Researcher: The target is a thioredoxin from a Betaproteobacteria bacterium: MLIRCPHCKIKNRIPEDRLDEALQCGRCHQTIFEGAVVDLSESEWADIANHSNRLMVIDFWAEWCGPCKTMAPQFEIVASQLPAIRFAKINTDLAPNLSSTLAIRSIPTLLLWKNGRELDRRAGAMPASALRAWLERHGSDRS

The starting design is a 64-residue minibinder: SKELKKYFRKMLKVYEKADKFFTREFKKLIKIVGEDNEEAWDFYNKVSKVFQEEMYFLRRLIAQ

Structure prediction before any mutation:
Amino acid sequence: MLIRCPHCKIKNRIPEDRLDEALQCGRCHQTIFEGAVVDLSESEWADIANHSNRLMVIDFWAEWCGPCKTMAPQFEIVASQLPAIRFAKINTDLAPNLSSTLAIRSIPTLLLWKNGRELDRRAGAMPASALRAWLERHGSDRS
Amino acid sequence: SKELKKYFRKMLKVYEKADKFFTREFKKLIKIVGEDNEEAWDFYNKVSKVFQEEMYFLRRLIAQ
Repeated sequence: MLIRCPHCKIKNRIPEDRLDEALQCGRCHQTIFEGAVVDLSESEWADIANHSNRLMVIDFWAEWCGPCKTMAPQFEIVASQLPAIRFAKINTDLAPNLSSTLAIRSIPTLLLWKNGRELDRRAGAMPASALRAWLERHGSDRS
Repeated sequence: SKELKKYFRKMLKVYEKADKFFTREFKKLIKIVGEDNEEAWDFYNKVSKVFQEEMYFLRRLIAQ
């Protein structure tokens, strides 16, 4: 599958059986899923949902959404603080089928995902401290 | 119809302007009261949820 590096934006080809490994960008050599927010397409999400068992939190957003953009830097702060959790974002304007399937009825919505299923969700924007507290209730899982 | 979508676009612009204004004022507020102020974020979420739900719905109606 192709995943855009959150640092240099180049697409990286990643075999599906290596998605759960510690992955580095082939161009800039920075980690892809640790400490940064990965921008995922609808098809890239489908591949992750079917082939990854890692804990992931997804920010469903859109360019026209003020609270989405207000929360975005808070989400990035927490990503840098909790590198054991994978952070991603999905633009709902570019993912209408996924948004419908997951019943995303408002944005921002944060979705917590592991082992092919939803663990929790939160609607609305929140500061980094609240986001971190929510994730630490679920995201400290070693298993 | 063309006229109905024109009406939806007009209503969407009203919500977009309100959302932008409300977000701008919120950003000013949290610089004063603290960027982690729980009461400020709770109020912001309560009001902005209404705007986001209406805008999300209108955008789907326009796109169909």

Where do they meet?

Modeller: Every structure and outcome here is a computed prediction, unconfirmed by measurement. The binder's second helix lies across target W64, C65, P67 and T70 and reaches the target loops around I107 and A125. Its first helix meets target G66 and T70.

Researcher: On the binder's second helix, Y44 rests on target P67 and T70, hydrogen bonding to the latter, while Q52 touches target C65, P67 and I107. What's the binding verdict on Y44H/Q52Y?

Modeller: Unfavorable: weaker predicted binding. The mutant cannot be placed reliably on the target, so no contacts explain the loss, and neither change can be blamed alone.

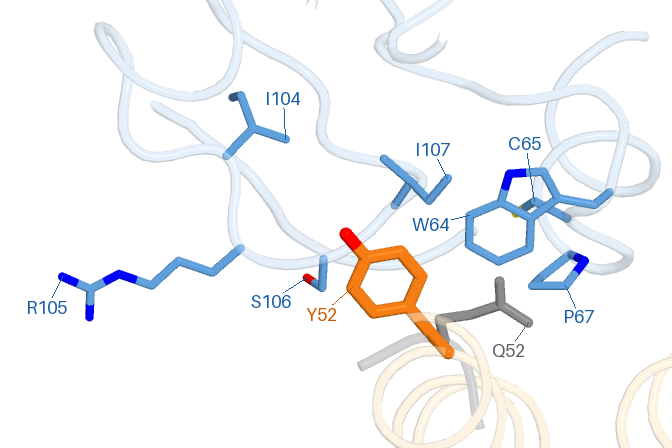
Q52Y near target W64, C65, P67 and I107, with the old side chain gray, the new one orange and target residues blue. These views use one predicted model apiece and draw its polar contacts as dashes; the discussion ignores those that don't recur across predictions.

Researcher: Binder K27, on the first helix, touches target T70. Binder Y56, on the second, contacts target W64, I104, R105 and I107 and hydrogen bonds to the I104 backbone. Should I expect K27D/Y56M to leave binding intact, or change it?

Modeller: Leave it intact, by prediction, and the starting design stays the current lead. M56 keeps those neighbors and adds target S106, suggesting that a flexible hydrophobic chain can replace the ring. Binder D27 hydrogen bonds to target T70 as binder Y44 stops doing so, and binder D36 gains a bond to target S129.

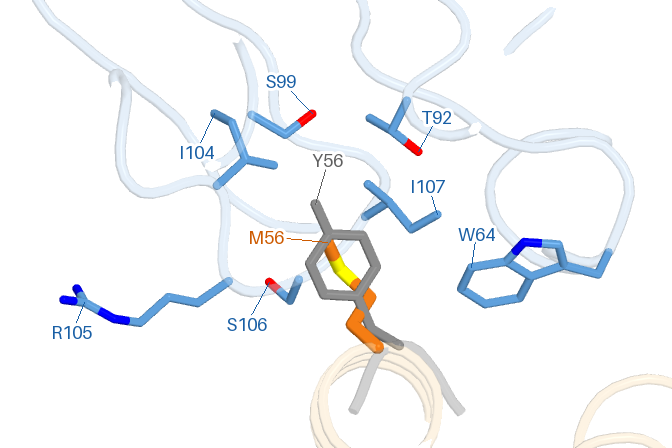
Y56M among target W64, I104, R105, S106 and I107.

Researcher: Binder E16, on the first helix, has no lasting target contact. Is E16D expected to keep, gain or lose binding?

Modeller: It is predicted to gain binding, and becomes the current lead. The shorter side chain keeps its charge and only grazes target W64, which hardly explains the gain.

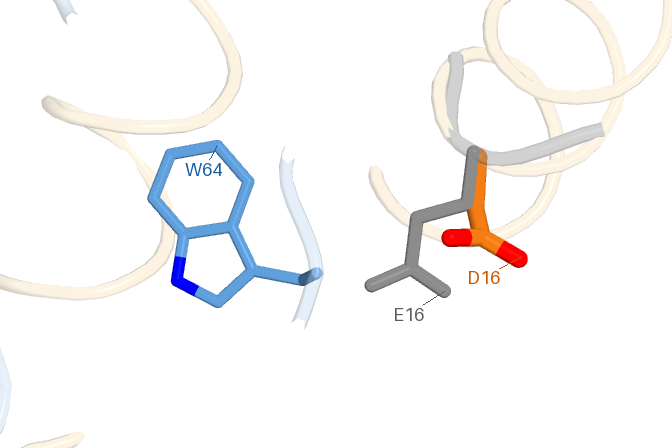
E16D beside target W64.

Researcher: On the second helix, binder E53 brushes target R105 and S106, and binder R59 lies against target W64. What's the verdict on E53K/R59D?

Modeller: Unfavorable: weaker predicted binding. Neither new residue holds a target contact, binder Y56 leaves target W64, and binder Q52 moves from target C65 and P67 to W64 and I107. Lost tryptophan packing or a positive charge near target R105 could be responsible.

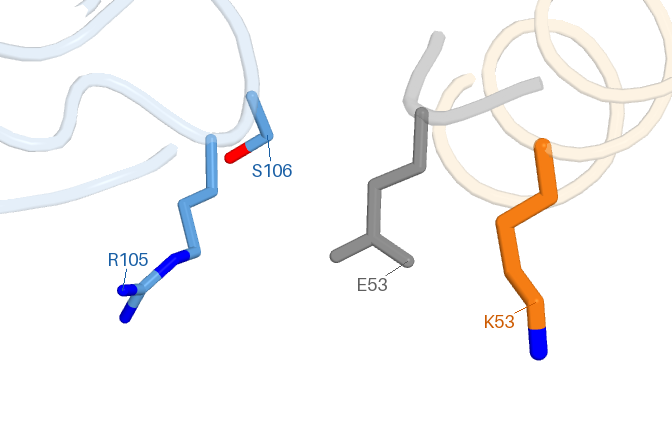
E53K with target R105 and S106.

Researcher: Binder W41, on the second helix, spans target T70, Q74, A125, M126 and P127. Should W41Y leave binding intact, or change it?

Modeller: Computed binding stays intact, though the change is not carried forward. Tyrosine keeps all those contacts except target Q74, so a smaller aromatic ring seems sufficient.

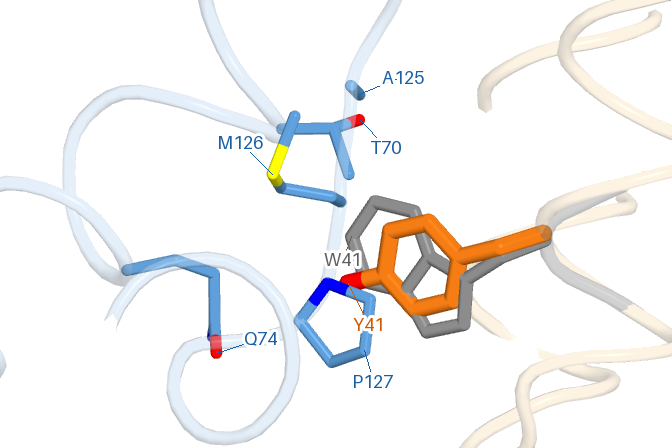
W41Y with target T70, Q74, A125, M126 and P127.

Researcher: Would R59Y, replacing the binder arginine against target W64, keep, gain or lose binding?

Modeller: It is expected to lose binding. Tyrosine still touches target W64, so the contacts leave this unexplained. Arginine's positive charge and long reach may suit the tryptophan ring better.

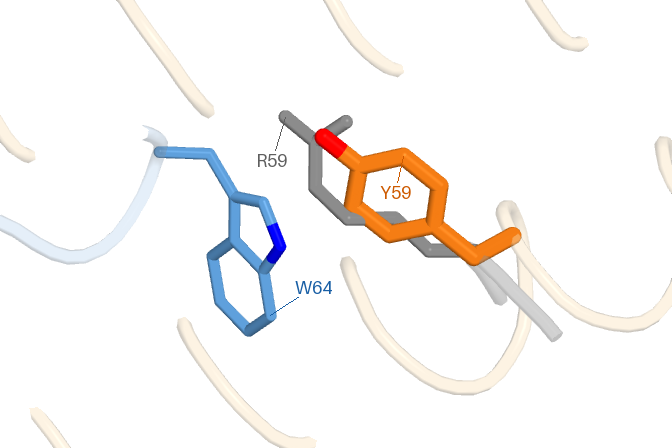
R59Y next to target W64.

Researcher: Binder Y44 sits on target P67 and T70, and binder E53 skims target R105 and S106. What's the verdict on Y44F/E53L?

Modeller: Strongly unfavorable: much weaker predicted binding, with no dependable placement. The mutant removes both the hydroxyl that bonds to target T70 and a negative charge near target R105, and their effects cannot be separated.

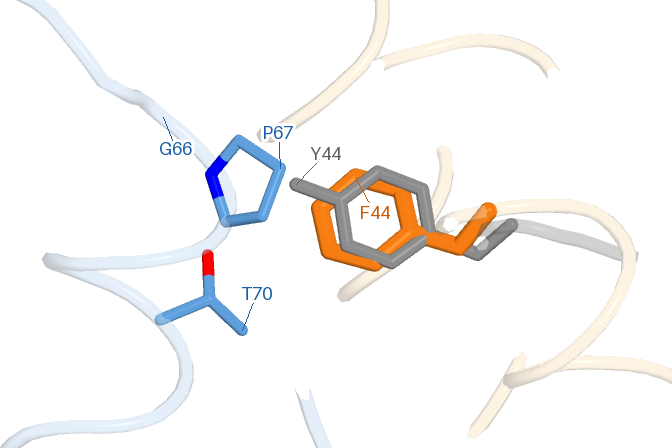
Y44F with target G66, P67 and T70.

Researcher: Should Y44V alone, replacing that ring on target P67 and T70, leave binding intact, or change it?

Modeller: Change it for the worse, the prediction says. Valine scarcely reaches target P67 and loses T70, while binder Q52 again moves toward target W64 and I107. The side chain is probably too short to cover the proline.

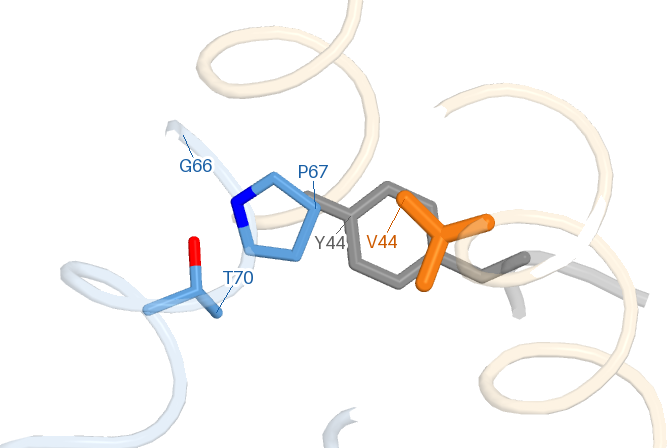
Y44V with target G66, P67 and T70.

Researcher: Binder F26, on the first helix, touches target T70. In the current lead, Y56 contacts target W64, I104 and I107. Would F26D/Y56E keep, gain or lose binding?

Modeller: It is predicted to keep it, and is not adopted. Neither acid holds a target contact, and the binder shifts. Binder D19 and T23 leave target G66, while binder E38 reaches target P127 and A130 and binder W41 reaches target M71. These new contacts may offset the losses.

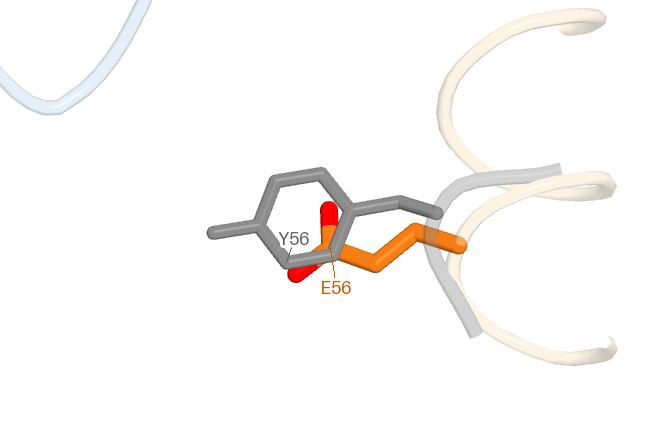
Y56E, with the old binder overlaid on the new pose and no target residue close enough to draw.

Researcher: D36, in the binder's loop, lightly touches target P127 and S129. What's the verdict on D36E?

Modeller: Indifferent: no real change in predicted binding, so D36 stays. Glutamate hydrogen bonds to both backbone and side chain of target S129, but restraining a longer chain may cancel the benefit.

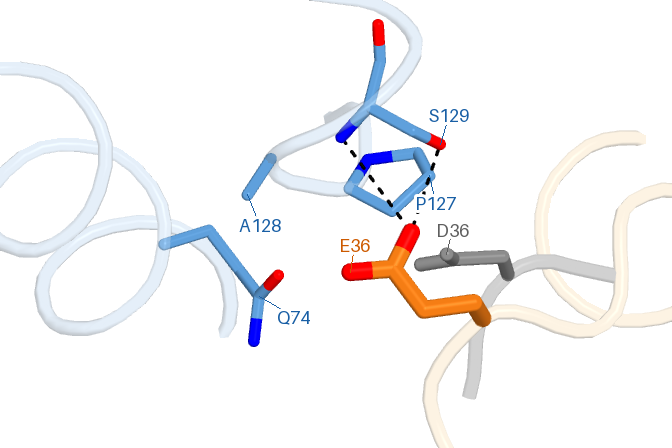
D36E near target Q74, P127, A128 and S129.

Researcher: Binder Q52 now rests on target C65 and P67, and binder R59 on target W64. Should Q52E/R59K leave binding intact, or change it?

Modeller: Modelled binding changes for the worse. K59 retains target W64, while E52 trades its old partners for target W64, S106 and a hydrogen bond to the I107 backbone. Partly burying a charge could be costly, or lysine could stack less well than arginine.

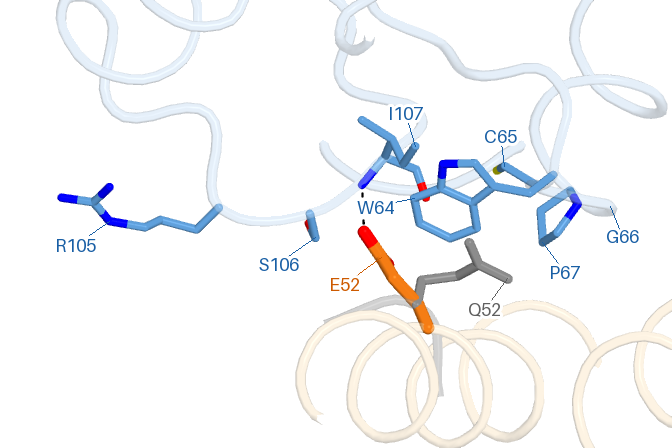
Q52E among target W64, C65, P67, S106 and I107.

Researcher: Would Q52A, trimming that glutamine on target C65 and P67, keep, gain or lose binding?

Modeller: It is expected to lose binding. Alanine only brushes target W64, P67 and I107, and binder T23 loses target G66. A methyl group probably leaves this hydrophobic patch underfilled.

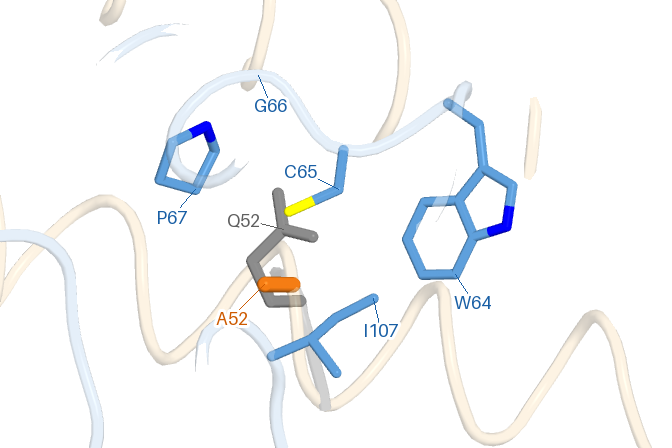
Q52A among target W64, C65, P67 and I107.

Researcher: Binder E3, early in the first helix, has no stable target contact, while binder Y56 meets target W64, I104 and I107. What's the verdict on E3F/Y56R?

Modeller: Unfavorable: weaker computed binding. F3 finds no steady partner, and R56 exchanges the tyrosine's packing for a hydrogen bond to the backbone of target R105. Binder Q52 also moves from target C65 and P67 to I107. Position 56 seems the likelier cause, though it is not isolated.

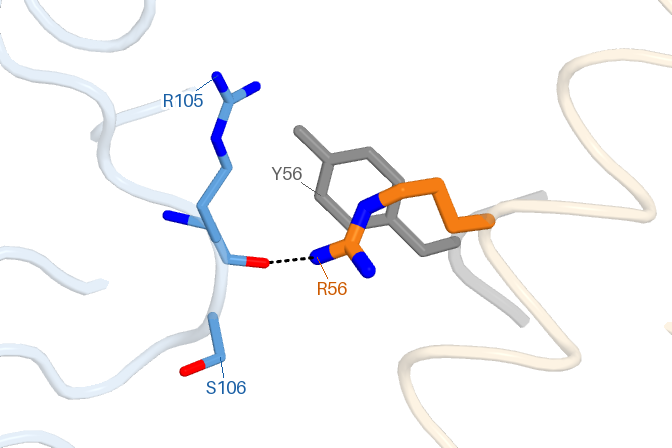
Y56R near target R105 and S106, with the old binder overlaid on the new pose.

Researcher: Binder D19, on the first helix, hydrogen bonds to the backbone of target G66. Should D19V leave binding intact, or change it?

Modeller: Change it for the worse, by prediction. Valine just grazes target G66, binder T23 loses that residue, and binder Q52 slides toward target W64 and I107. The aspartate's bond, which valine cannot make, probably anchors this helix.

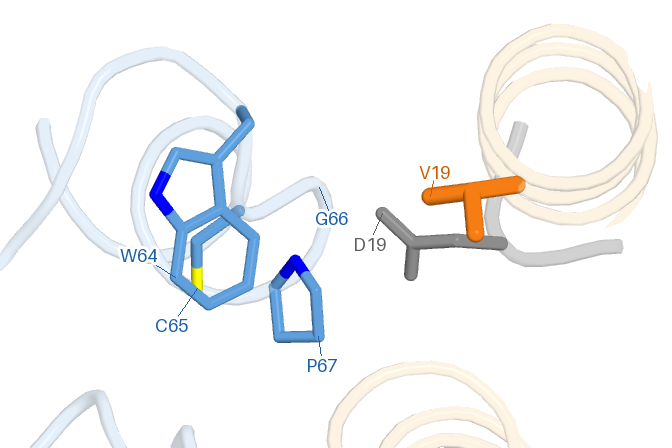
D19V beside target W64, C65, G66 and P67.

Researcher: Binder F26 leans on target T70. Is F26Y expected to keep, gain or lose binding?

Modeller: It is expected to lose binding. The ring still meets target T70, so the contacts offer no explanation. Perhaps the added hydroxyl sheds water without finding a partner.

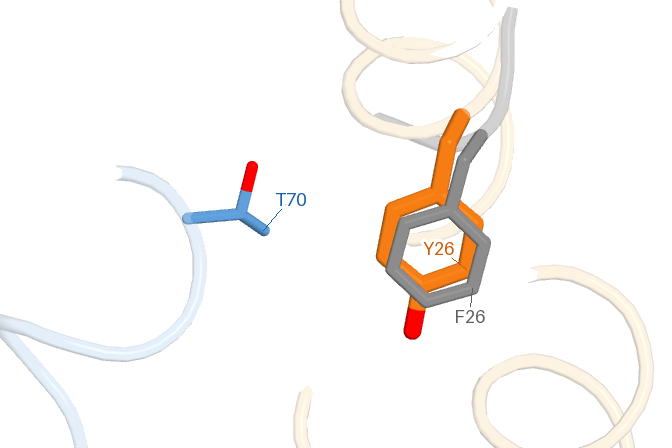
F26Y beside target T70.

Researcher: Binder K27 lies against target T70, and E35, in the binder's loop, skims target P127. What's the verdict on K27T/E35V?

Modeller: Favorable: stronger predicted binding, and both changes join E16D in the current lead. T27 only brushes target T70, V35 lightly touches target Q74 and P127, and binder Y44 loses its hydrogen bond to target T70. These contacts do not explain the gain, and neither change earns the credit alone.

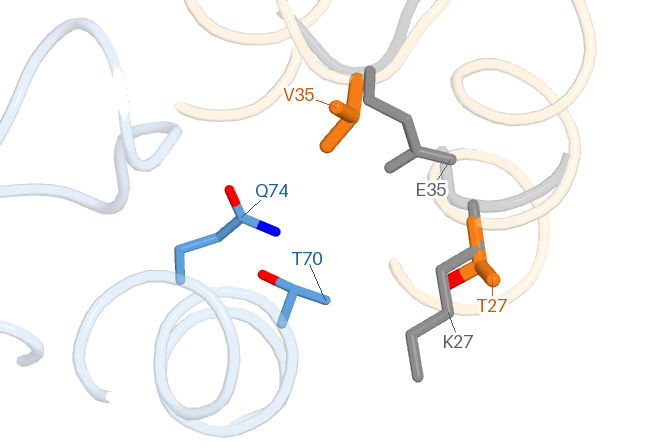
K27T and E35V with target T70 and Q74.

Researcher: Binder D19 still bonds to the backbone of target G66. Should D19N leave binding intact, or change it?

Modeller: Predicted binding changes greatly for the worse. Asparagine bonds to the backbone of target W64 instead. Binder Y44 gains bonds to target G66 and T70, but binder Q52 trades target P67 for W64, and binder Y56 loses target W64 and its bond to I104. Together with D19V, this suggests that the carboxylate itself matters, as a strong acceptor for a backbone NH.

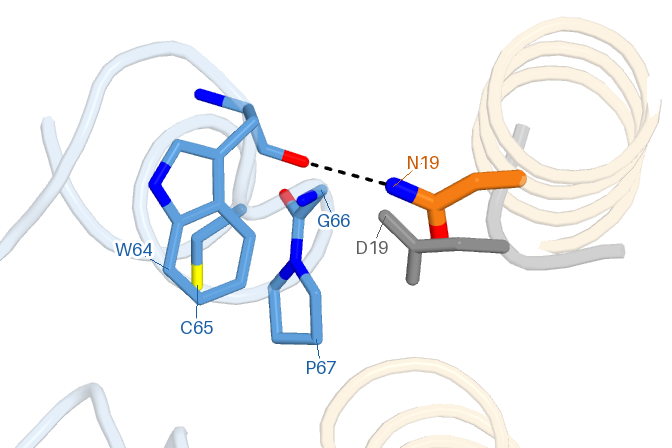
D19N beside target W64, C65, G66 and P67.

Researcher: In this current lead, F26 still touches target T70. Would F26Y here keep, gain or lose binding?

Modeller: It is predicted to lose a great deal. Tyrosine retains target T70, while binder R60 loses contact with target P96. That hardly accounts for so large a drop, but the hydroxyl appears unwelcome in both backgrounds.

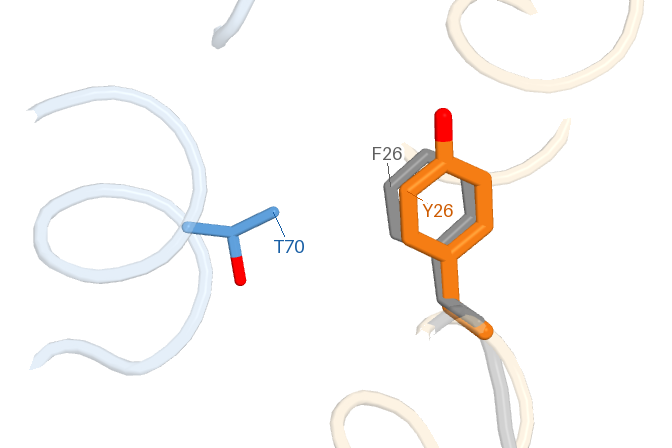
F26Y next to target T70.

Researcher: Binder Q52 sits against target C65 and P67. What's the binding verdict on Q52I?

Modeller: Favorable: stronger predicted binding, so it joins the current lead. Isoleucine contacts target W64, C65, P67 and I107 together, and binder Y44 regains its bond to target T70. A branched hydrophobic chain probably fills the patch that glutamine covers only partly and alanine scarcely reaches.

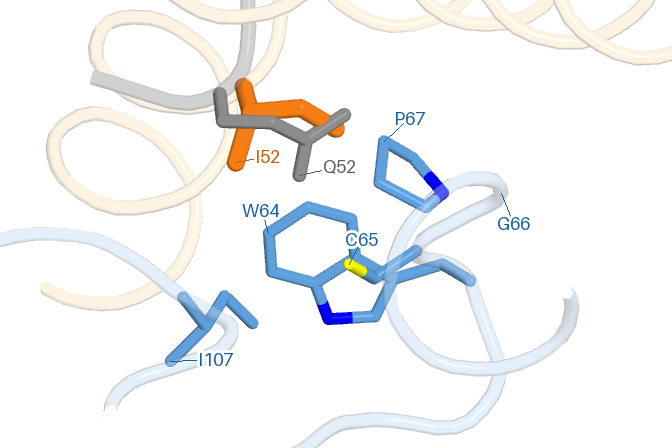
Q52I among target W64, C65, P67 and I107.

Researcher: Which design is best overall?

Modeller: E16D/K27T/E35V/Q52I, which has a confidently modelled interface and is predicted to bind far better than the start: SKELKKYFRKMLKVYDKADKFFTREFTKLIKIVGVDNEEAWDFYNKVSKVFIEEMYFLRRLIAQ

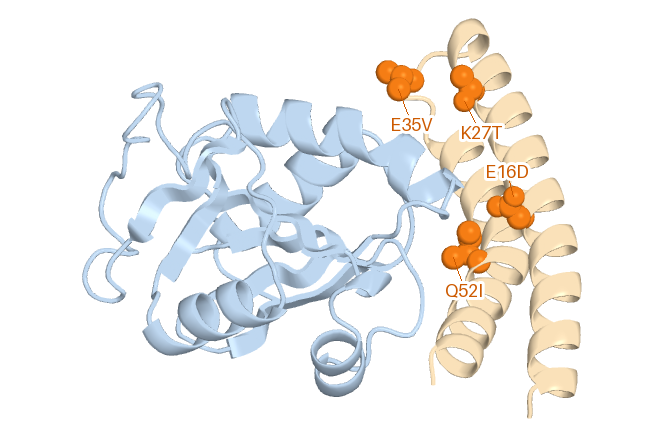
The whole final complex, with the target pale blue, the binder pale orange and side chains that differ from the start as orange spheres.

Researcher: What does this target want from a binder?

Modeller: The predictions favor hydrophobic cover over target W64, C65, P67 and I107, with binder I52 at the center and binder M55, Y56 and R59 also against the tryptophan. They favor aspartate at binder position 19 for the backbone of target G66, tyrosine at 44 over target P67 and T70, and phenylalanine at 26 against target T70. The target loop around A125 takes a backbone hydrogen bond from binder N45 and either tryptophan or tyrosine at binder position 41. At the rim, binder D16 and the T27/V35 pair are favored for unclear reasons.

In the binder, the predictions argue against small side chains at 44 or 52, valine or asparagine at 19, and tyrosine at 26 or 59. Position 56 looks more adaptable, although the evidence comes only from paired changes: mutants with methionine or glutamate hold level, while the one with arginine falls back. Extra hydrogen bonds alone are a poor guide to predicted binding, so keep the aspartate anchor and fill the hydrophobic patch beside target W64.